# Shaping a minibinder against ribosome-recycling factor

The target was ribosome-recycling factor from Bifidobacteriaceae, a protein that helps disassemble ribosomes once translation has ended.

Target sequence: MPAIVDQALEQMNKSVEATKENFMGIRTGRANPALLNGIMVDYYGAPTPIKAVASIGVPEPRTLSVTPFDASQANAVEKAIRDSDLGVSPNRDGNVIRVTMPELTEDRRKEYVKLAKTKAEEGKVAVRNIRRKTKESIDKSVKDGEIGEDEGDRLQKELDKVTKQVTDSLDALLEGKQKEIMEV

Starting 65-residue minibinder: DPEIQELKREVGRAKTEEEIIEVFKKLGKKMRRLRAGKDKKRNARKMKQVKAMIRSLIRKLEKLQ

Predicted complex (target, then binder):
């Protein structure tokens, strides 16, 4: 991979990562054990990540099941979830703590699909801007005699190839997010 | 305390998430027994040792992510 194209791809991939982060901010209520990553349980006086003290399952698309490894800690685990910023009311069934995310209304689904489309398009605009600036740099190098016209053509083809690859990745991310929104 | 010494070795040996979680379970059991015990002063010192091992395992688990 030529260095100038590799640098462009690296910058384009930052746009893909930013789009991923934006999509994580669209909270659909789909259950994911990672939603609990920030929750600390008072485990014998030590603030302990919930994953270290409980098994976390996803029995249904909007439901987390949290089973403490030590049943005596069930109250502490439930309290940590209730007091968290998730804004959920855990429901205890014996040793299992169930966390159910709110269901999306149809209006909210439409809003989230529109927002996801907007965020993906913003990512594509960023990718196209990186391609444009890289193309300008390639064209200048040819004009200044730093590289030959055949090498310039080769770099342009490689740039177009990686641009398409990144754009296709953004389309795949959007498709996946739309499916997530429609399934919850 | 031979059990605490063995637990320290298990903390040092634990490499995978599964191994770390198994040691967490053992530390929890030890802590419950210490809290139920009658010798509060001696057990308080042992409980501090177990808490330190819990914190060490938390750092190990964070590095796997």
């Amino acid at each position: 991979m030529p260095a100038i194209v590799d640098q462009a791809l690296e910058q384009m991939n930052k746009s893909v990562e930013a789009t991923k982060e934006n999509f994580m901010g669209i909270r659909t209520g789909r259950a994911n054990p990672a939603l609990l990553n920030g929750i600390m349980v008072d485990y014998y006086g030590a603030p302990t990540p919930i994953k270290a003290v409980a098994s976390i399952g996803v029995p249904e698309p909007r439901t987390l099941s949290v089973t403490p490894f030590d049943a005596s800690q069930a109250n502490a685990v439930e309290k940590a979830i209730r007091d968290s910023d998730l804004g959920v009311s855990p429901n205890r069934d014996g040793n299992v703590i169930r966390v159910t995310m709110p269901e999306l209304t149809e209006d909210r689904r439409k809003e989230y699909v529109k927002l996801a489309k907007t965020k993906a398009e913003e990512g594509k605009v960023a990718v196209r801007n990186i391609r444009r600036k890289t193309k300008e740099s390639i064209d200048k190098s040819v004009k200044d005699g730093e590289i030959g016209e055949d090498e310039g053509d080769r770099l342009q083809k490689e740039l177009d190839k990686v641009t398409k690859q990144v754009t296709d990745s953004l389309d795949a991310l959007l498709e996946g997010k739309q499916k997530e929104i429609m399934e919850v | 305390d031979p059990e605490i010494q063995e637990l320290k070795r298990e903390v040092g040996r634990a490499k995978t998430e599964e191994e770390i979680i198994e040691v967490f379970k053992k530390l929890g059991k030890k802590m419950r027994r210490l809290r139920a015990g009658k010798d509060k002063k001696r057990n308080a010192r042992k409980m501090k040792q177990v808490k330190a091992m819990i914190r060490s395992l938390i750092r190990k688990l964070e590095k796997l992510q």

The site on the target comprised strand residues M40, Y43 and A46 through P49, loop residues Y44, G45, F69 and D70, and helical residues K51 and A52. The binder faced it with helices 2 and 3. All structures and outcomes here came from computation, and none was measured at the bench. Each trial made one or more replacements in the working design, meaning the best design up to that point.

## 1. I21E + K51E + L61K

The predicted interaction with the target suffered under I21E + K51E + L61K. Binder I21 had rested against target F69 and L61 against target K51 and A52, while the binder's own K51 only grazed target Y44 and G45. The variant could not be placed reliably. Putting charges at two hydrophobic contacts was a plausible cause, though the replacements were not tested separately.

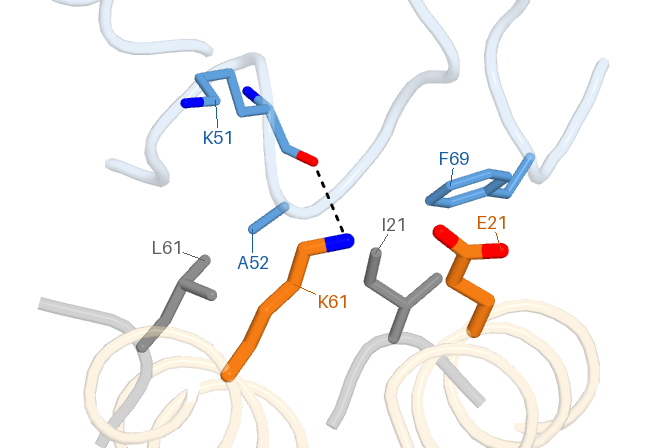
Binder L61K and I21E near target K51, A52 and F69, with old side chains in gray, new ones in orange and target residues in blue. Only one of the repeated predictions is pictured each time, with dashes for its possible hydrogen bonds; the text goes by what most predictions agree on, which may be fewer bonds.

## 2. I54Q + I58W + Q65E

I54Q + I58W + Q65E came out behind the working design in the calculations. On helix 3, I54 had lain against target Y43 and I58 against target T48 and P49; the terminal Q65 just reached target K51. No dependable binding mode emerged. Polarity at 54 or bulk at 58 may have spoiled the fit along the strand.

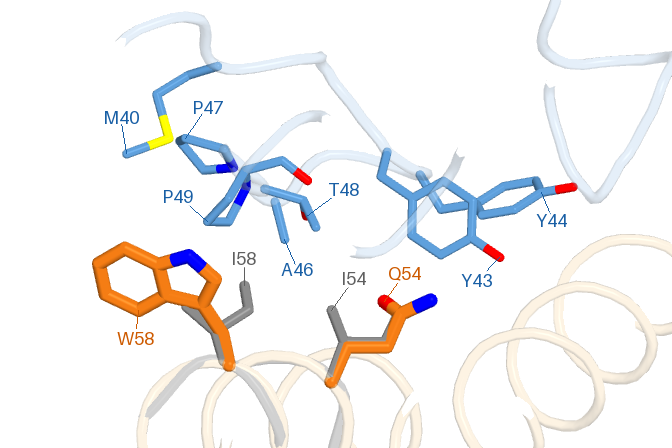
Binder I58W and I54Q laid onto the earlier design's pose, near target Y43, P47, T48 and P49.

## 3. R32K

Introducing R32K left predicted binding intact. On helix 2, the arginine had leaned on target Y44 and D70 and formed a salt bridge with the latter. Lysine kept the bridge and the Y44 contact, suggesting that either positive side chain could serve. With no gain, the working design retained arginine.

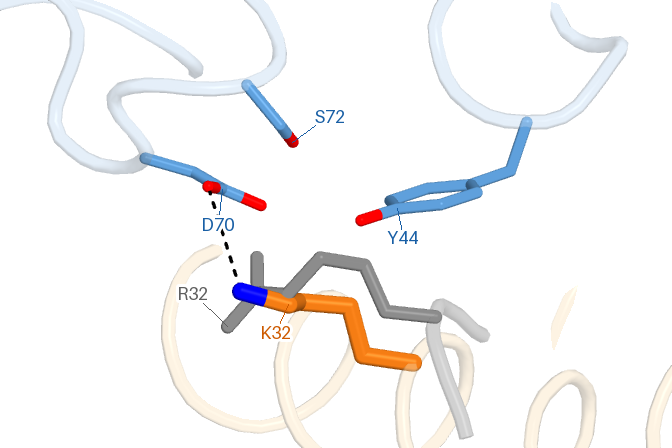
Binder R32K beside target Y44, D70 and S72.

## 4. R35K

Set against the working design, R35K was indistinguishable in modelled binding and was not adopted. At this helix 2 position both side chains lay against target Y44, and each has a long aliphatic stem suited to an aromatic neighbour.

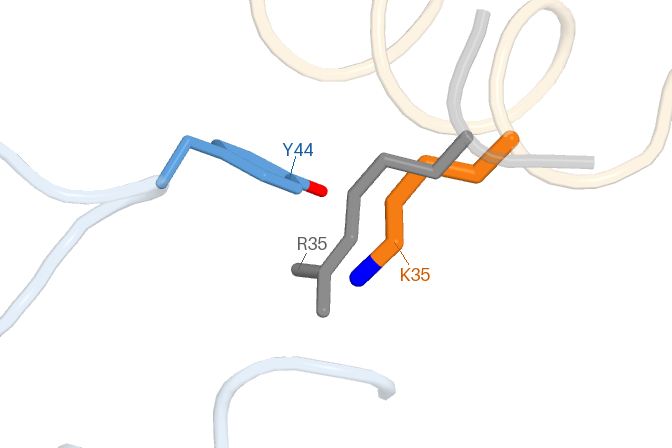
Binder R35K beside target Y44.

## 5. R32F

R32F weakened the computed interaction, and the binder's placement became uncertain. Phenylalanine could in principle sit against target Y44, but it cannot form a salt bridge with target D70. Given that lysine had been tolerated, the lost charge or the rigid ring was the likely problem.

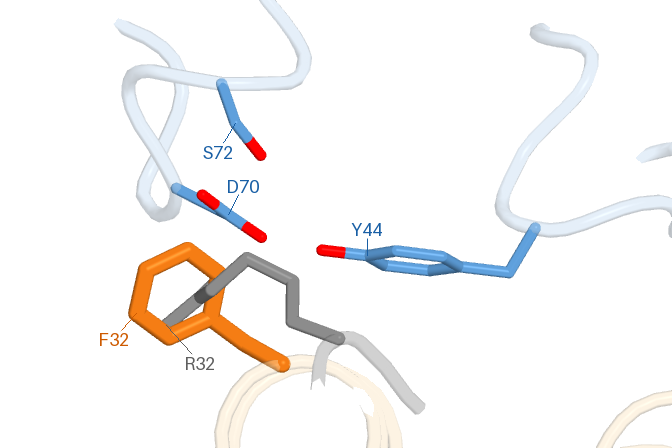
Binder R32F with target Y44, D70 and S72.

## 6. I21F + R32V + L61F

I21F + R32V + L61F was predicted to trail the working design. It enlarged the side chains that had met target F69, K51 and A52, and removed the charge facing target D70. There was no trustworthy complex to inspect. The loss of charge echoed R32F, but either new ring could also have interfered.

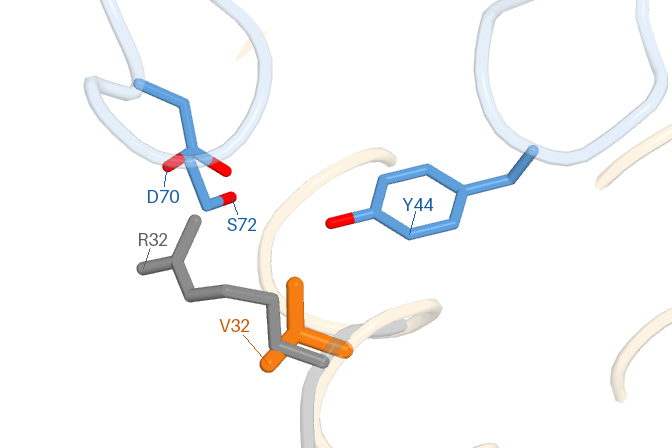
Binder R32V with target Y44, D70 and S72.

## 7. E17N

Introducing E17N lowered predicted binding. E17, on helix 2, had formed a salt bridge with target K51, which the shorter, neutral asparagine could not reproduce. The variant had no well-defined position on the target, so the charge pair may have helped orient the starting design.

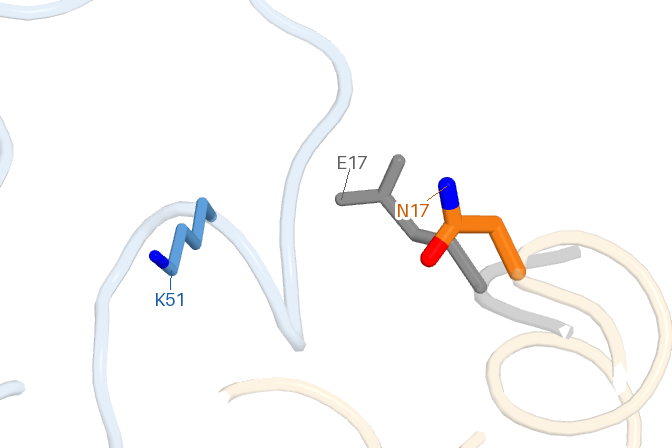
Binder E17N near target K51.

## 8. I58A

Compared with the working design, I58A showed superior modelled binding and was carried forward. The isoleucine had pressed against target T48 and P49, whereas alanine only brushed those residues and P47. Elsewhere, binder E17 gained packing against target K51, binder K51 against target G45, and binder I54 against target A46, although the backbone hydrogen bond between binder F24 and target Y43 disappeared.

A smaller side chain probably let helix 3 settle more comfortably along the strand. A residue can make a respectable contact of its own while keeping its neighbours from making theirs.

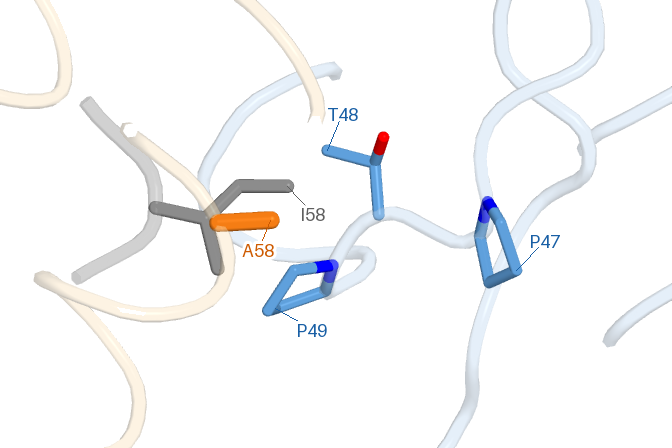
Binder I58A facing target P47, T48 and P49.

## 9. I21V + F24Y + R55G

The predicted interaction suffered with I21V + F24Y + R55G. V21 still met target F69, and Y24 still covered target T48 and A52. The visible loss was on helix 3, where R55 had rested on target A46 and glycine made no lasting contact. Glycine also tends to destabilize helices, making R55G a reasonable suspect, though the other replacements could have contributed.

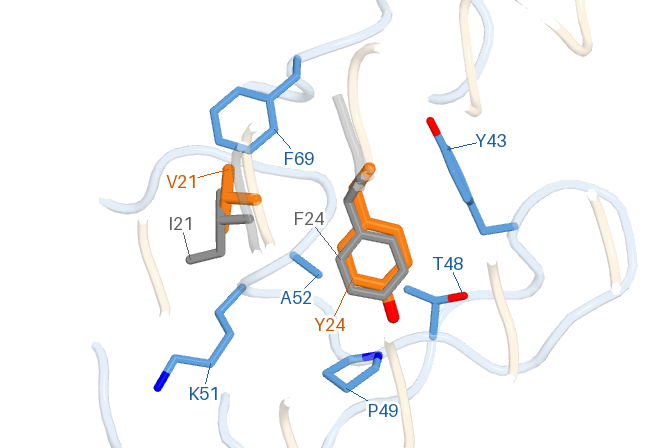
Binder F24Y and I21V among target Y43, T48, A52 and F69.

## 10. K51R

K51R in the binder came out ahead in the predictions and joined I58A in the working design. Arginine preserved the lysine's contact with target G45 and added a hydrogen bond to the backbone of target Y44. Binder F24 regained its backbone hydrogen bond with target Y43, while E17 lost its packing against target K51. Arginine's longer reach and additional donors probably suited the exposed backbone of this loop.

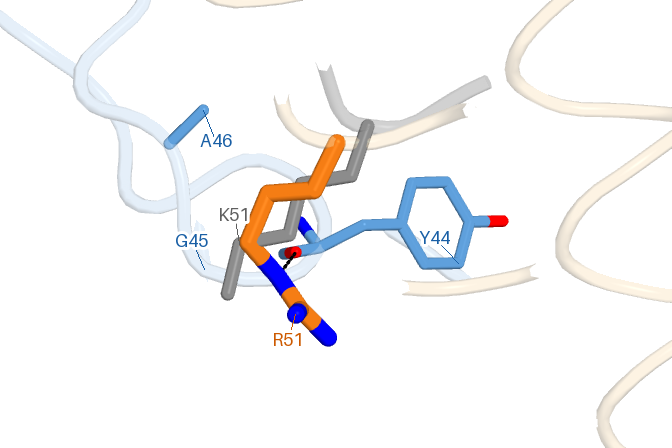
Binder K51R beside target Y44, G45 and A46.

## 11. R32K + I54M + E62K

Introducing R32K + I54M + E62K raised predicted binding, and all three replacements were kept. M54 lay against target A46 and T48, where isoleucine had met Y43 and A46. K32 touched target D70 without the earlier salt bridge or Y44 contact. On helix 3, E62 had skimmed target M40 and P49, but K62 found no consistent partner.

The binder also shifted on the target. Its I21 and K25 left target F69, I21 picked up target P49 and K51, and F24 gained target P49 while losing its hydrogen bond with Y43. Flexible methionine may have allowed this new seating, but although R32K had been neutral alone, the gain could not be assigned to any one replacement.

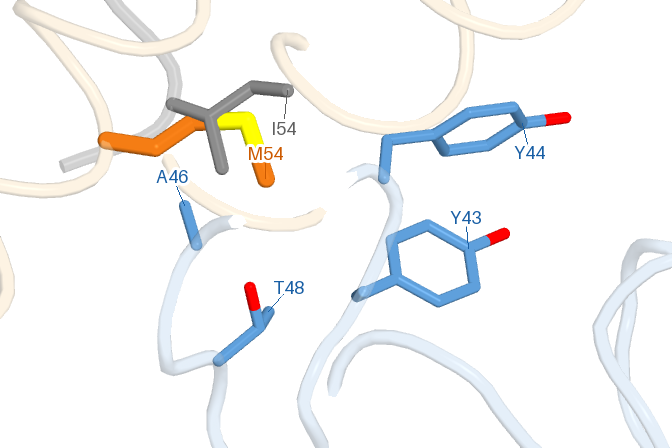
Binder I54M among target Y43, Y44, A46 and T48.

## 12. R35Y

In computed binding, R35Y could not be told apart from the working design, which stayed as it was. Tyrosine lay against target Y44 as arginine had, suggesting that this contact did not need a positive charge.

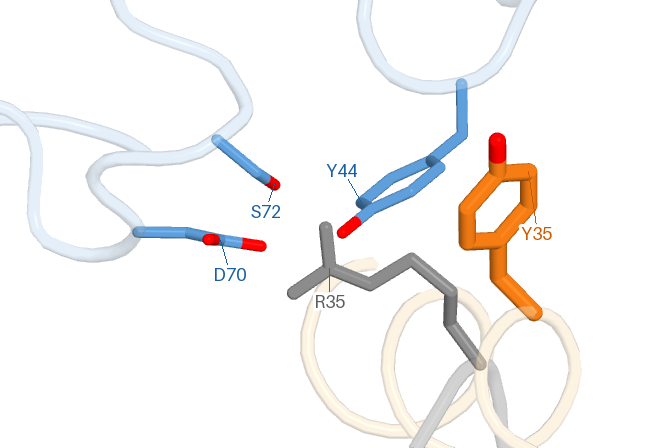
Binder R35Y with target Y44, D70 and S72.

## 13. G28Y

The modelled interaction suffered badly with G28Y. This helix 2 glycine had made only glancing contact with target Y43 and Y44. Tyrosine reached target Y43, V53 and F69 and hydrogen-bonded to the backbone of D70. Binder M31 gained contact with target Y43, L61 with target P49, and R35 formed a hydrogen bond to target Y44, while K32 lost target D70.

These mostly added contacts did not explain so large a drop. Perhaps the ring acted as a wedge where the helix needed to lie close.

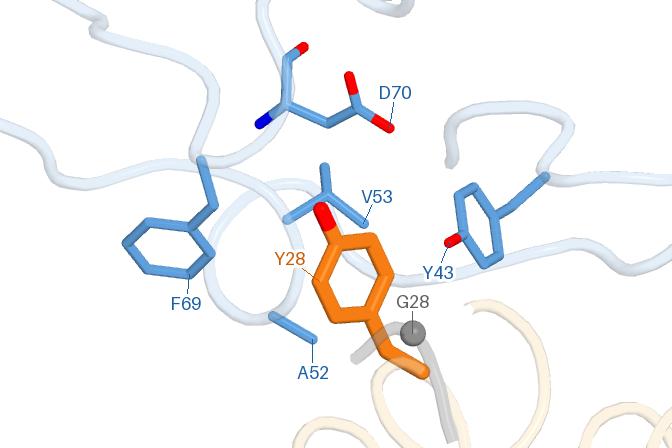
Binder G28Y among target Y43, A52, V53, F69 and D70.

## 14. Q5A + R13A + R35H

Q5A + R13A + R35H came out level with the working design in the predictions and was set aside. Positions 5 and 13, on helix 1, had no persistent contact with the target before or after. Histidine at 35 maintained the contact with target Y44, another sign of a permissive position.

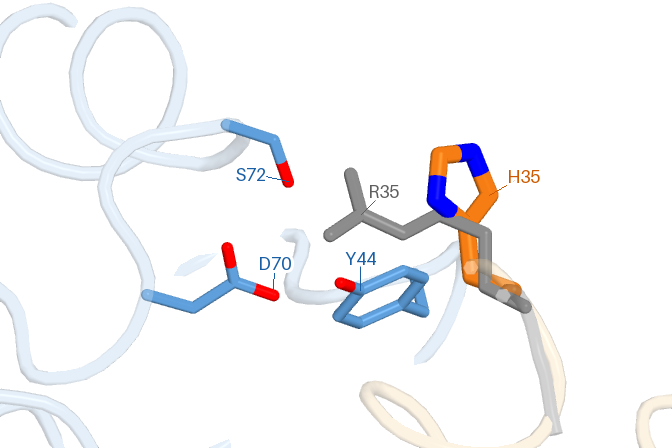
Binder R35H with target Y44, D70 and S72.

## 15. I21L + F24W + R51V

Introducing I21L + F24W + R51V sharply lowered predicted binding and left no credible bound arrangement. Binder I21 and F24 had together covered target T48, P49, K51 and A52, while binder R51 engaged the target loop at Y44 and G45. Valine's side chain cannot supply arginine's hydrogen bond, and leucine and tryptophan may have fitted the patch poorly. Their separate effects remained unknown.

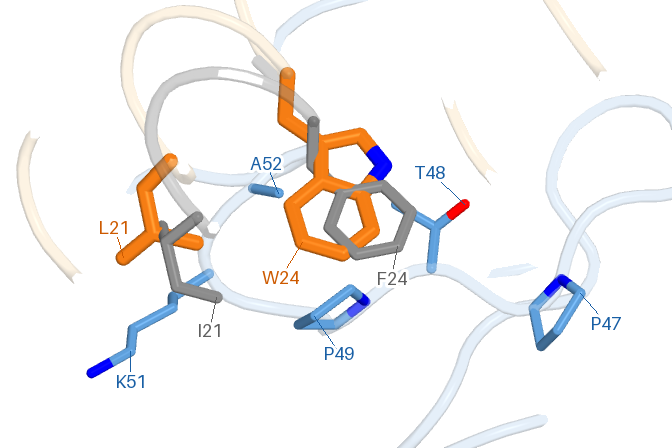
Binder F24W and I21L near target T48, P49, K51 and A52.

## 16. R35K

Set against the updated working design, R35K again gave indistinguishable modelled binding and was not kept. Lysine held the contact with target Y44, so the tolerance seen in trial 4 had survived the binder's shift.

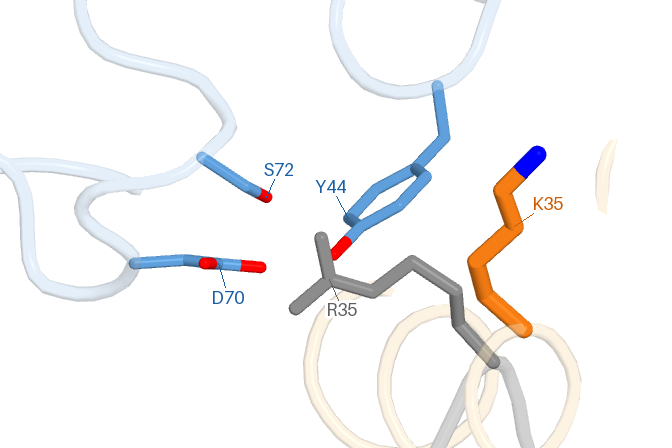
Binder R35K with target Y44, D70 and S72.

## The final design and what the target favored

The best design came from trial 11 and carried R32K + K51R + I54M + I58A + E62K. It was predicted to bind far better than the start, with a confidently modelled interface.

Final sequence: DPEIQELKREVGRAKTEEEIIEVFKKLGKKMKRLRAGKDKKRNARKMKQVRAMMRSLARKLKKLQ

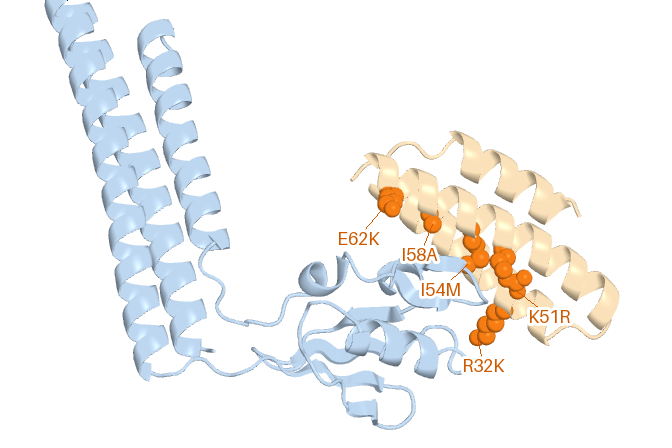
The whole final complex, with the target in pale blue, the binder in pale orange and side chains that differ from the start as orange spheres.

On helix 2, the predictions favored hydrophobic I21 and F24 over the target patch of T48, P49, K51 and A52, with binder K25 also against A52. Every variant that altered 21 or 24 did worse, though always alongside other replacements. Binder M31 and R35 lay against target Y44, and position 35 accepted lysine, tyrosine or histidine. Position 32 did best with a long, positive side chain facing target D70. Glutamate at 17 was preferred to asparagine in the starting design, although its salt bridge was not among the final contacts.

On helix 3, the predictions favored a small residue at 58 beside target P47, and arginine at binder position 51 to hydrogen-bond with the backbone of target Y44. Binder R55 similarly bonded to the backbone of target G45 and rested on A46, while M54, adopted as part of a group, covered target A46 and T48.

They argued against a large ring at 28, against losing the charge at 32 and, less directly, against charges at 21 and 61 or short side chains at 51 and 55. Overall, they favored helices with room to lie close to the target, a hydrophobic patch over the end of its strand, and long hydrogen-bond donors reaching its loop backbone.